Client: How does a small protein grip a surface where exposed backbone and small hydrophobic side chains lie among charged groups that are content in water? That is the problem with this Asp23/Gls24 family envelope stress response protein from an unclassified Streptomyces.

The target sequence is: MTSQPSMAAQLATVIEQVPGVAFLKPDLTTRLRSALNTARPTRPRGGLDVRRADDGTWTVRADIVIHAHARAVDTTRDTHDAIARELAQLMPDQPCDITVTVTGAV

The starting minibinder, of 94 residues, is: GIIFKGKPYLNKDKPPPNFKFKDLKFPNILFEVSYKKDKKDPDKEYFELTFEFDKSKVTKEDKKAIKKLKKQLKKDGFEDPDDMFDKLEKLLNQ

Computed backbone of the complex, before any changes:
Amino acid sequence: MTSQPSMAAQLATVIEQVPGVAFLKPDLTTRLRSALNTARPTRPRGGLDVRRADDGTWTVRADIVIHAHARAVDTTRDTHDAIARELAQLMPDQPCDITVTVTGAV
Amino acid sequence: GIIFKGKPYLNKDKPPPNFKFKDLKFPNILFEVSYKKDKKDPDKEYFELTFEFDKSKVTKEDKKAIKKLKKQLKKDGFEDPDDMFDKLEKLLNQ
């Protein structure tokens, strides 16, 4: 397991291959620059967050930037479904709670 | 600053509405769209709209973009009580 790409890395690969997705939201440095323009970010701004909640549910949150001409609803749903398919392969029969957020467009 | 969240309802019997981000610019409002499926009912989809702003920095351009977003969501078939945008616009005008 430790010799394989992490679950987060595998999910990031799948997300970036979804049509309409330009990229996962970049690291902390980019979030700090955006915060200076918006005054105060209200939540963690990492692109992909994979955690296990206290009730045993895996929580996956993905923040993406989409292409400007992409349809936001289609792109977010397709990204969610791609994450769900990958998680079903990596962790069969594990409960997962997936949230996809579009934070911008290019 | 103020954080406002709304969850316009999607009618599951209709094709999902779609909007393009390129047509929406908020000079002084952070706008995000989150998608989630219900854990118990995978046919239930939630689209949460988040608006973060400082009332002292909100401009007429921001308010015009809010009205444009409202029109776009109605055109795309979101079945939301107008209450969400009424509450948001009330906050923006206070």

Consultant: All the structures and binding effects here come from prediction, and none from laboratory measurement. At the start, the binder's second strand pairs with the target's backbone at V100 and V102. Binder Y35 lies against a target helix, while binder F19 and F21 reach from a loop to target A72.

Client: Take the binder mutant K22Y+V33P, with swaps in that loop and the second strand.

Consultant: It outperforms the start in silico and becomes the running best. K22 touches only target A68, whereas Y22 lies against I66, A72, V102 and A105 and hydrogen-bonds to the A68 backbone. Proline has no amide hydrogen to donate, and position 33 loses its backbone bond with target V102. The pose shifts, and binder P16 gains a backbone hydrogen bond to target R71. A ring covering hydrophobic surface is a plausible benefit, but neither swap is isolated.

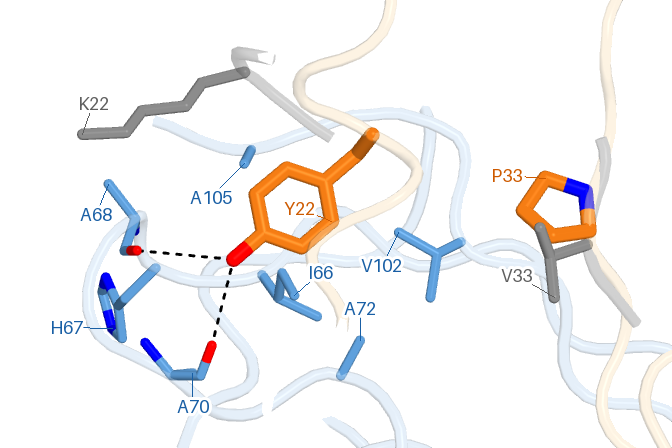
K22Y+V33P near target I66, A68, A72, V102 and A105, with the old binder laid onto the new pose, old side chains gray, new ones orange and target residues blue. Dashes in these pictures mark polar contacts in a single prediction; the text goes by what most predictions agree on, which may be fewer bonds.

Client: What does the loop swap L10W do?

Consultant: The predicted effect is negative. Tryptophan contacts target V73 as leucine does, but binder Y22 loses I66, V102 and its bond to A68. The larger ring may disturb how the loop sits.

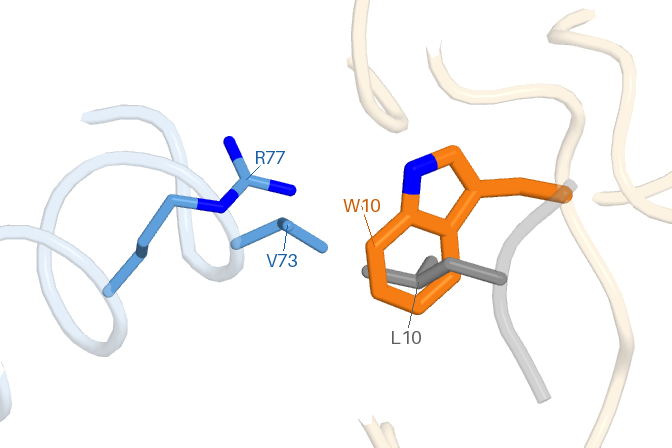
L10W beside target V73 and R77.

Client: And K68D, in the binder's first helix?

Consultant: That is far inferior by the score, with no reliable pose. K68 has no lasting target contact, so the interface offers no explanation. Reversing the charge might unsettle the binder's own helix.

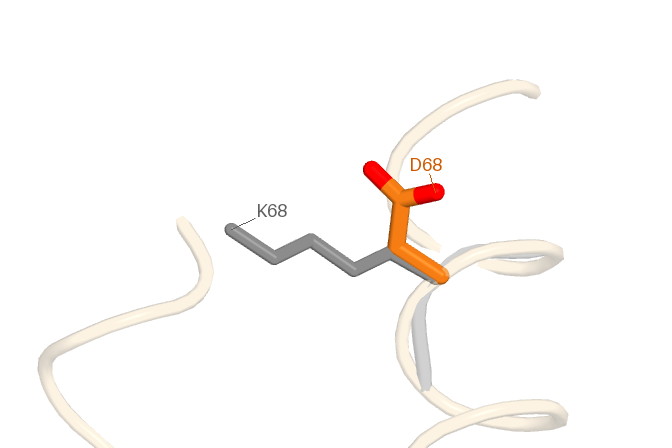
K68D laid onto the earlier pose, with no target residue close enough to draw.

Client: How about F47W, in the third strand?

Consultant: It is predicted to bind much more weakly. Phenylalanine rests on target V73, and tryptophan reaches T76 as well. Binder Y22 trades its bond to the target's A68 backbone for one to V102 and picks up G104. The extra bulk seems to rearrange the interface without improving the fit.

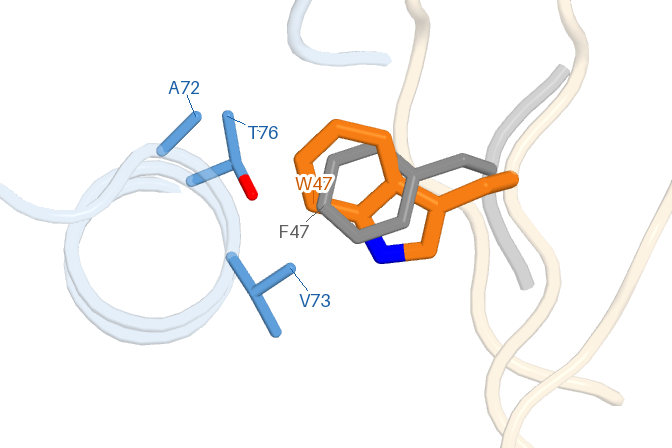
F47W near target A72, V73 and T76, with the old binder laid onto the new pose.

Client: What about N18V+Y22R, both in the loop?

Consultant: This mutant underperforms in silico. Position 18 touches target R71 either way, but R22 contacts only A68, giving up the tyrosine's hydrophobic patch. Binder F19 and F21 gain some packing, while P16 loses its bond to target R71 and K36 its salt bridge to target D97. A charged chain probably suits that patch poorly, though N18V may contribute.

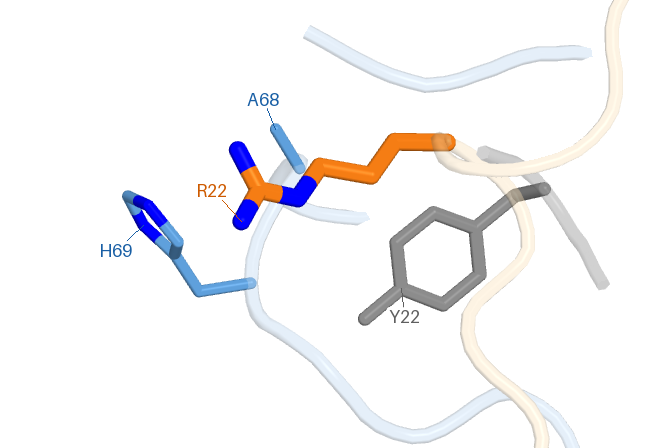
Y22R near target A68 and H69, with the old binder laid onto the new pose.

Client: How does the pair of loop swaps K20H+K39F fare?

Consultant: The predicted effect is strongly negative. K20 only grazes target A68 and A70, while H20 settles against R71. K39 forms a salt bridge with target D97, which phenylalanine cannot do, and F39 contacts P95 instead. The pose moves, costing binder P16 and Y22 their hydrogen bonds and K37 its bridge to target D81. The lost charge pairs may matter, but the swaps cannot be separated.

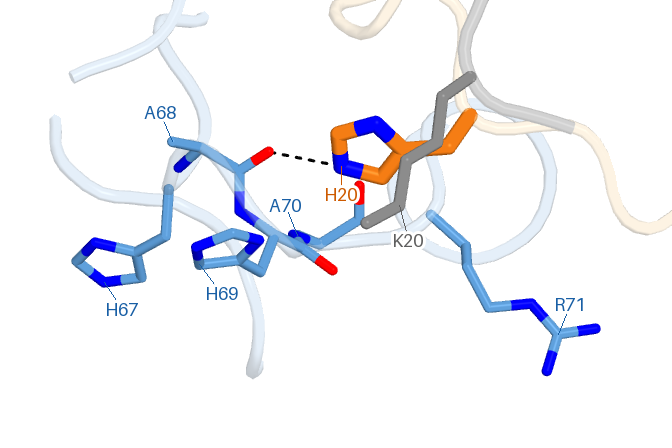
K20H beside target H67, A68, H69, A70 and R71.

Client: And L30S+M84S, in the second strand and second helix?

Consultant: It is superior by the score, so both swaps join the running best. Neither position holds a steady target contact, before or after. Two hydrophobic side chains become small and polar, but the contacts do not explain the gain.

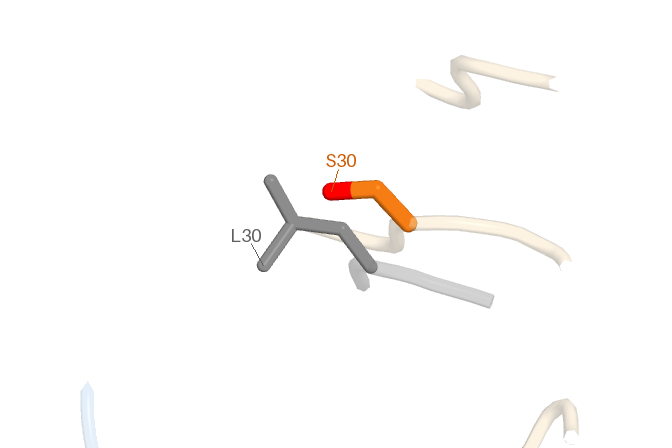
L30S, with no target residue close enough to draw.

Client: What happens with L10M?

Consultant: Predicted binding is much weaker. Leucine sits against target V73, whereas methionine merely brushes V73 and R77. Binder P17 and N18 gain hydrogen bonds to target R71, but Y22 loses I66 and E32 loses T101. Together with L10W, this suggests that leucine's compact, branched shape fits better than a bulkier or more flexible chain.

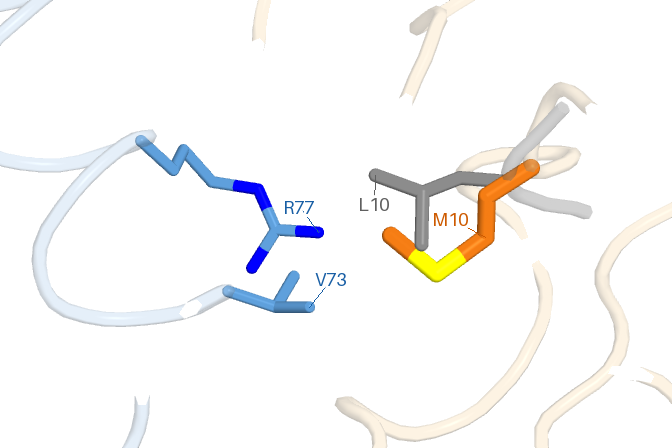
L10M near target V73 and R77, with the old binder laid onto the new pose.

Client: Consider D13K+F19A, again in the loop.

Consultant: It underperforms badly in silico and yields no trustworthy pose. D13 has no regular target contact and F19 by now only skims target A72, so lost contacts explain little. The charge reversal or the missing ring could disrupt the loop itself.

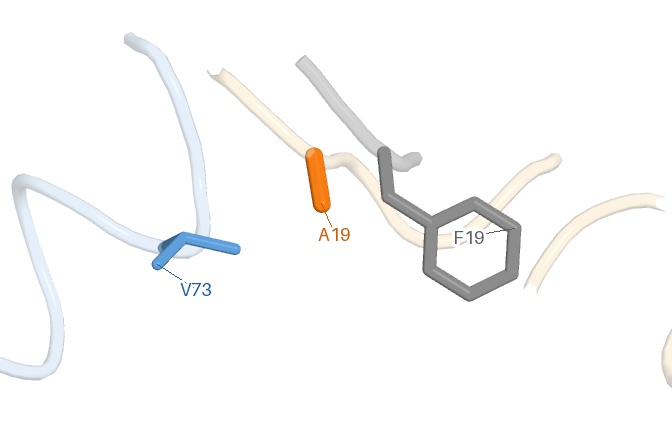
F19A laid onto the earlier pose, near target V73.

Client: What about the loop swap D23S?

Consultant: The predicted effect is positive, and it is carried forward. Neither aspartate nor serine engages the target steadily. Next door, however, binder Y22 adds target G104, and binder E32 exchanges packing on target T101 for a salt bridge with R61. The benefit appears indirect, perhaps through how the loop settles.

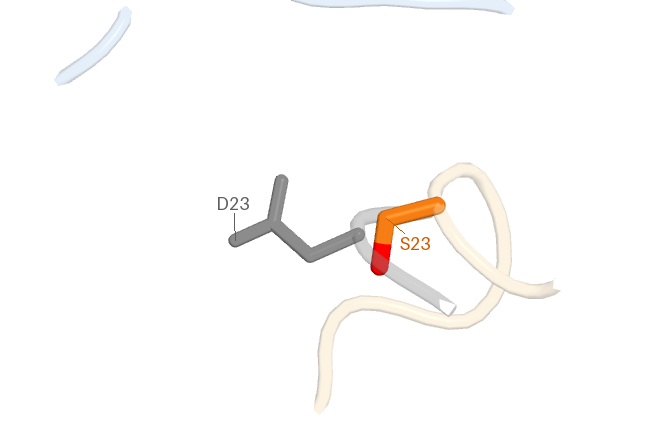
D23S, with no target residue close enough to draw.

Client: How does P16L+Y22F compare?

Consultant: By the score it is far inferior. L16 keeps proline's contacts with target R71 and V73 but loses D74. Y22 covers target A72, V102, G104 and A105, while F22 makes no lasting contact. Binder P33 gains a backbone bond with target V102, but E32 loses R61. Either proline's rigidity or tyrosine's hydroxyl might help position the loop.

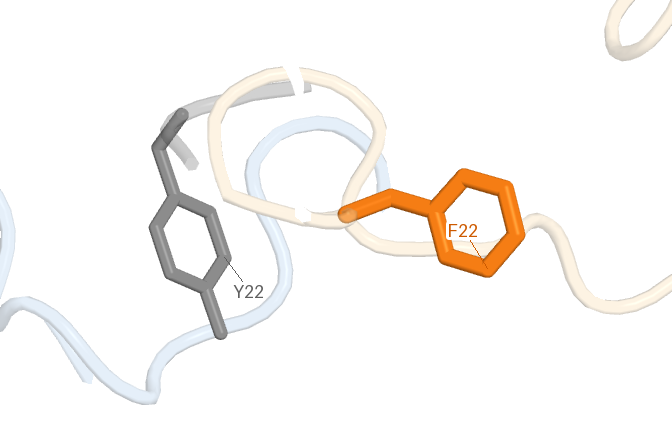
Y22F, with the old binder laid onto the new pose and no target residue close enough to draw.

Client: And G1M+N18K, at the binder's first residue and in the loop?

Consultant: This one is predicted to bind far more weakly. Position 1 stays clear of the target. K18 presses on target R71, which asparagine only grazes, while binder L10 and P16 lose V73 and P16 loses its bond to R71. Adjacent positive charges may displace the loop, although G1M is not ruled out.

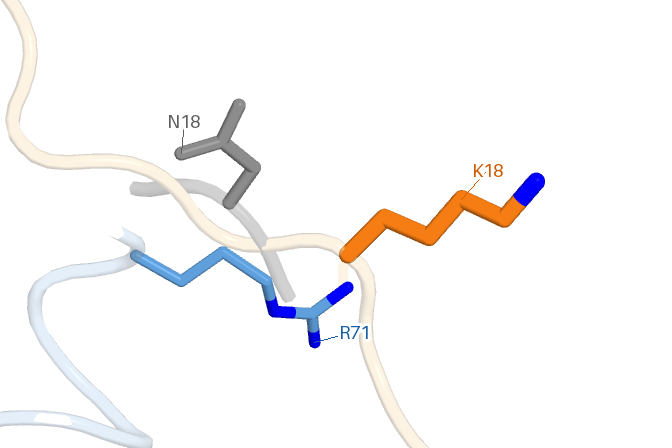
N18K beside target R71.

Client: What does P16Q do alone?

Consultant: Its predicted effect is strongly negative. Glutamine keeps the backbone bond to target R71 and adds a hydrogen bond to R77, but gives up proline's packing on V73 and D74. Binder Y22 also loses target G104. A snug, rigid ring appears to be worth more here than an added polar bond.

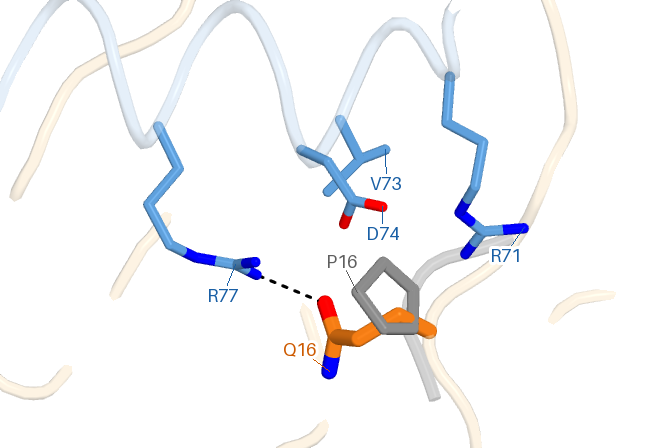
P16Q among target R71, V73, D74 and R77.

Client: What of F19L+E32Q, in the loop and second strand?

Consultant: It underperforms by a wide margin in silico. Position 19 makes only glancing contact either way. Q32 avoids the like charge of target D63 but loses the R61 salt bridge and hardly reaches T101. Binder P16 also loses target D74, and Y22 loses A72 and G104. Either the missing charge or a loosened loop could be responsible.

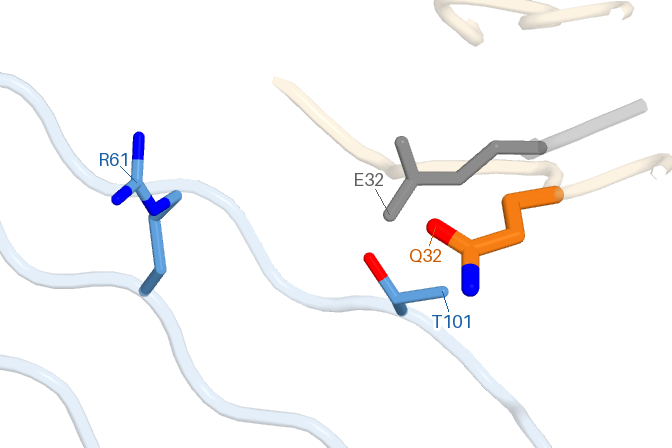
E32Q near target R61 and T101.

Client: And P17T+Y35F, also in the loop and second strand?

Consultant: The mutant is far inferior by the score. T17 rests on target V73, which proline only brushes, and binder P16 loses target D74. F35 keeps the tyrosine's packing on target T76, R77 and H80 and its backbone bond with V100. Such small contact changes leave the size of the drop unexplained.

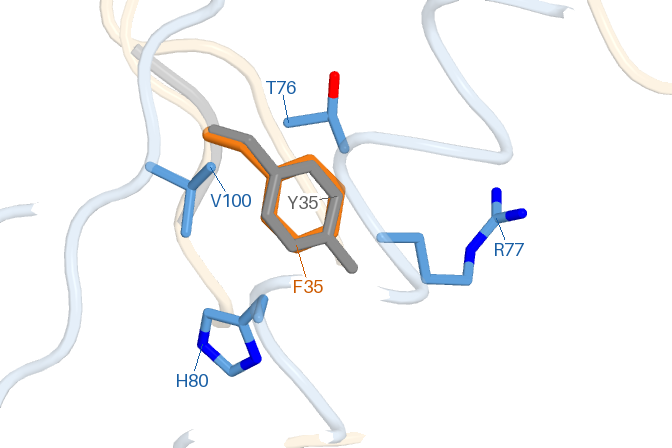
Y35F against target T76, R77, H80 and V100.

Client: How about S34D+Y35F, neighbors on that strand?

Consultant: Predicted binding is much weaker. D34 keeps serine's hydrogen bond to target T101, and adds a salt bridge with R61 and packing on T99. F35 retains the tyrosine's contacts, so contacts do not account for the result. Both mutants containing Y35F fall steeply, hinting that the hydroxyl suits this polar helix face, but that swap is never isolated.

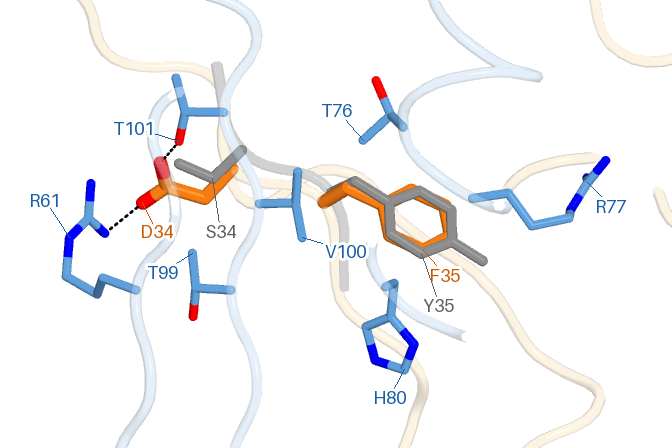
S34D+Y35F with target R61, T76, R77, H80, T99, V100 and T101.

Client: What happens with Y22L+E32D?

Consultant: The predicted effect is large and negative. Of the tyrosine's target partners, L22 keeps only V102. D32 retains the charge but loses the bridge to target R61, probably because it is shorter. Binder P33 gains a backbone bond with target V102, yet P16 loses D74. Both swaps sacrifice reach, and either could matter.

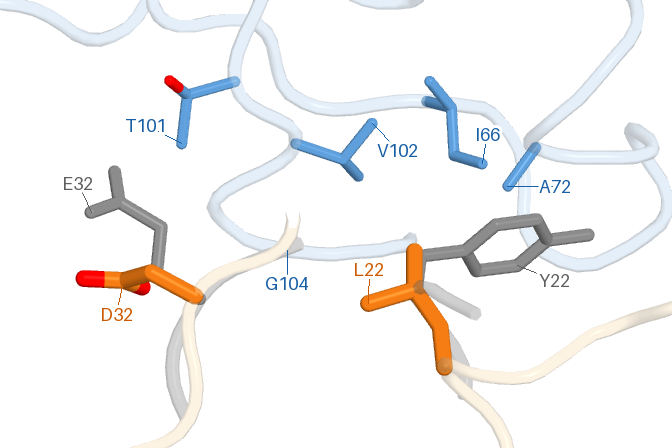
Y22L+E32D near target I66, A72, T101, V102 and G104, with the old binder laid onto the new pose.

Client: And K37D+D76S, in the second strand and first helix?

Consultant: It underperforms severely in silico, with no dependable pose. K37 lies on target H80 and forms a salt bridge with D81, so an aspartate there would be expected to repel its former partner. Binder D76 has no steady target contact, but its swap may also contribute.

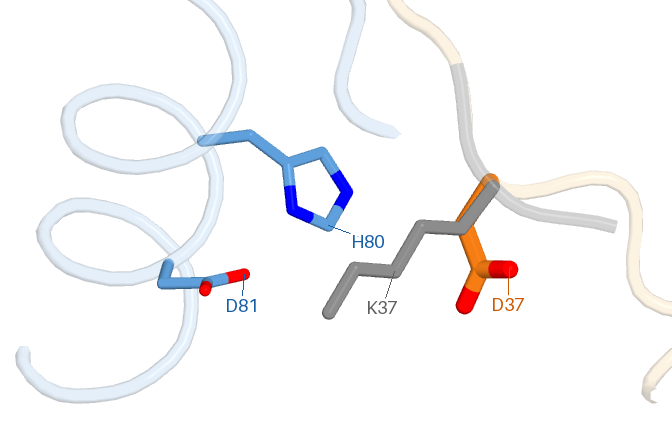
K37D near target H80 and D81.

Client: Which design comes out best overall?

Consultant: The one carrying K22Y+D23S+L30S+V33P+M84S. It is predicted to bind far more tightly than the start, with a confidently modelled interface.

Its sequence is: GIIFKGKPYLNKDKPPPNFKFYSLKFPNISFEPSYKKDKKDPDKEYFELTFEFDKSKVTKEDKKAIKKLKKQLKKDGFEDPDDSFDKLEKLLNQ

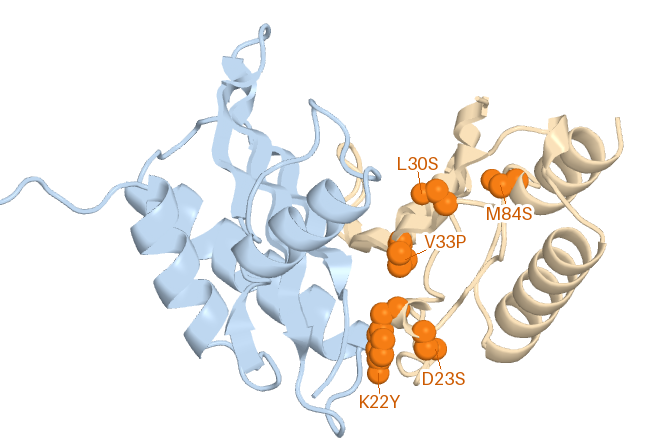
The whole final complex, with the target pale blue, the binder pale orange and side chains that differ from the start as orange spheres.

Client: So what does this target want from a binder?

Consultant: The predictions favor well-fitted hydrophobic contacts flanked by matched charges. Around target V73, they favor a branched leucine at binder position 10, a rigid proline at 16 and phenylalanine at 47, each supported by single swaps. Tyrosine at 22 covers target A72, V102, G104 and A105, and tyrosine at 35 lies on T76, R77 and H80 while its backbone pairs with V100. The evidence for both tyrosines comes from paired swaps.

Among the polar contacts, the favored design has a small hydrogen-bonding serine at 34 for target T101, long acidic chains at 32 and 45 for R61 and R77, and lysines at 36 and 37 for D97 and D81. Away from the target, it carries serines at 23, 30 and 84.

The predictions disfavor tryptophan beside target V73, like charges facing target R71 or D81, and the charge reversal at binder position 68. They also argue against trading close packing for extra polar bonds, since several mutants gain such bonds and still fare much worse.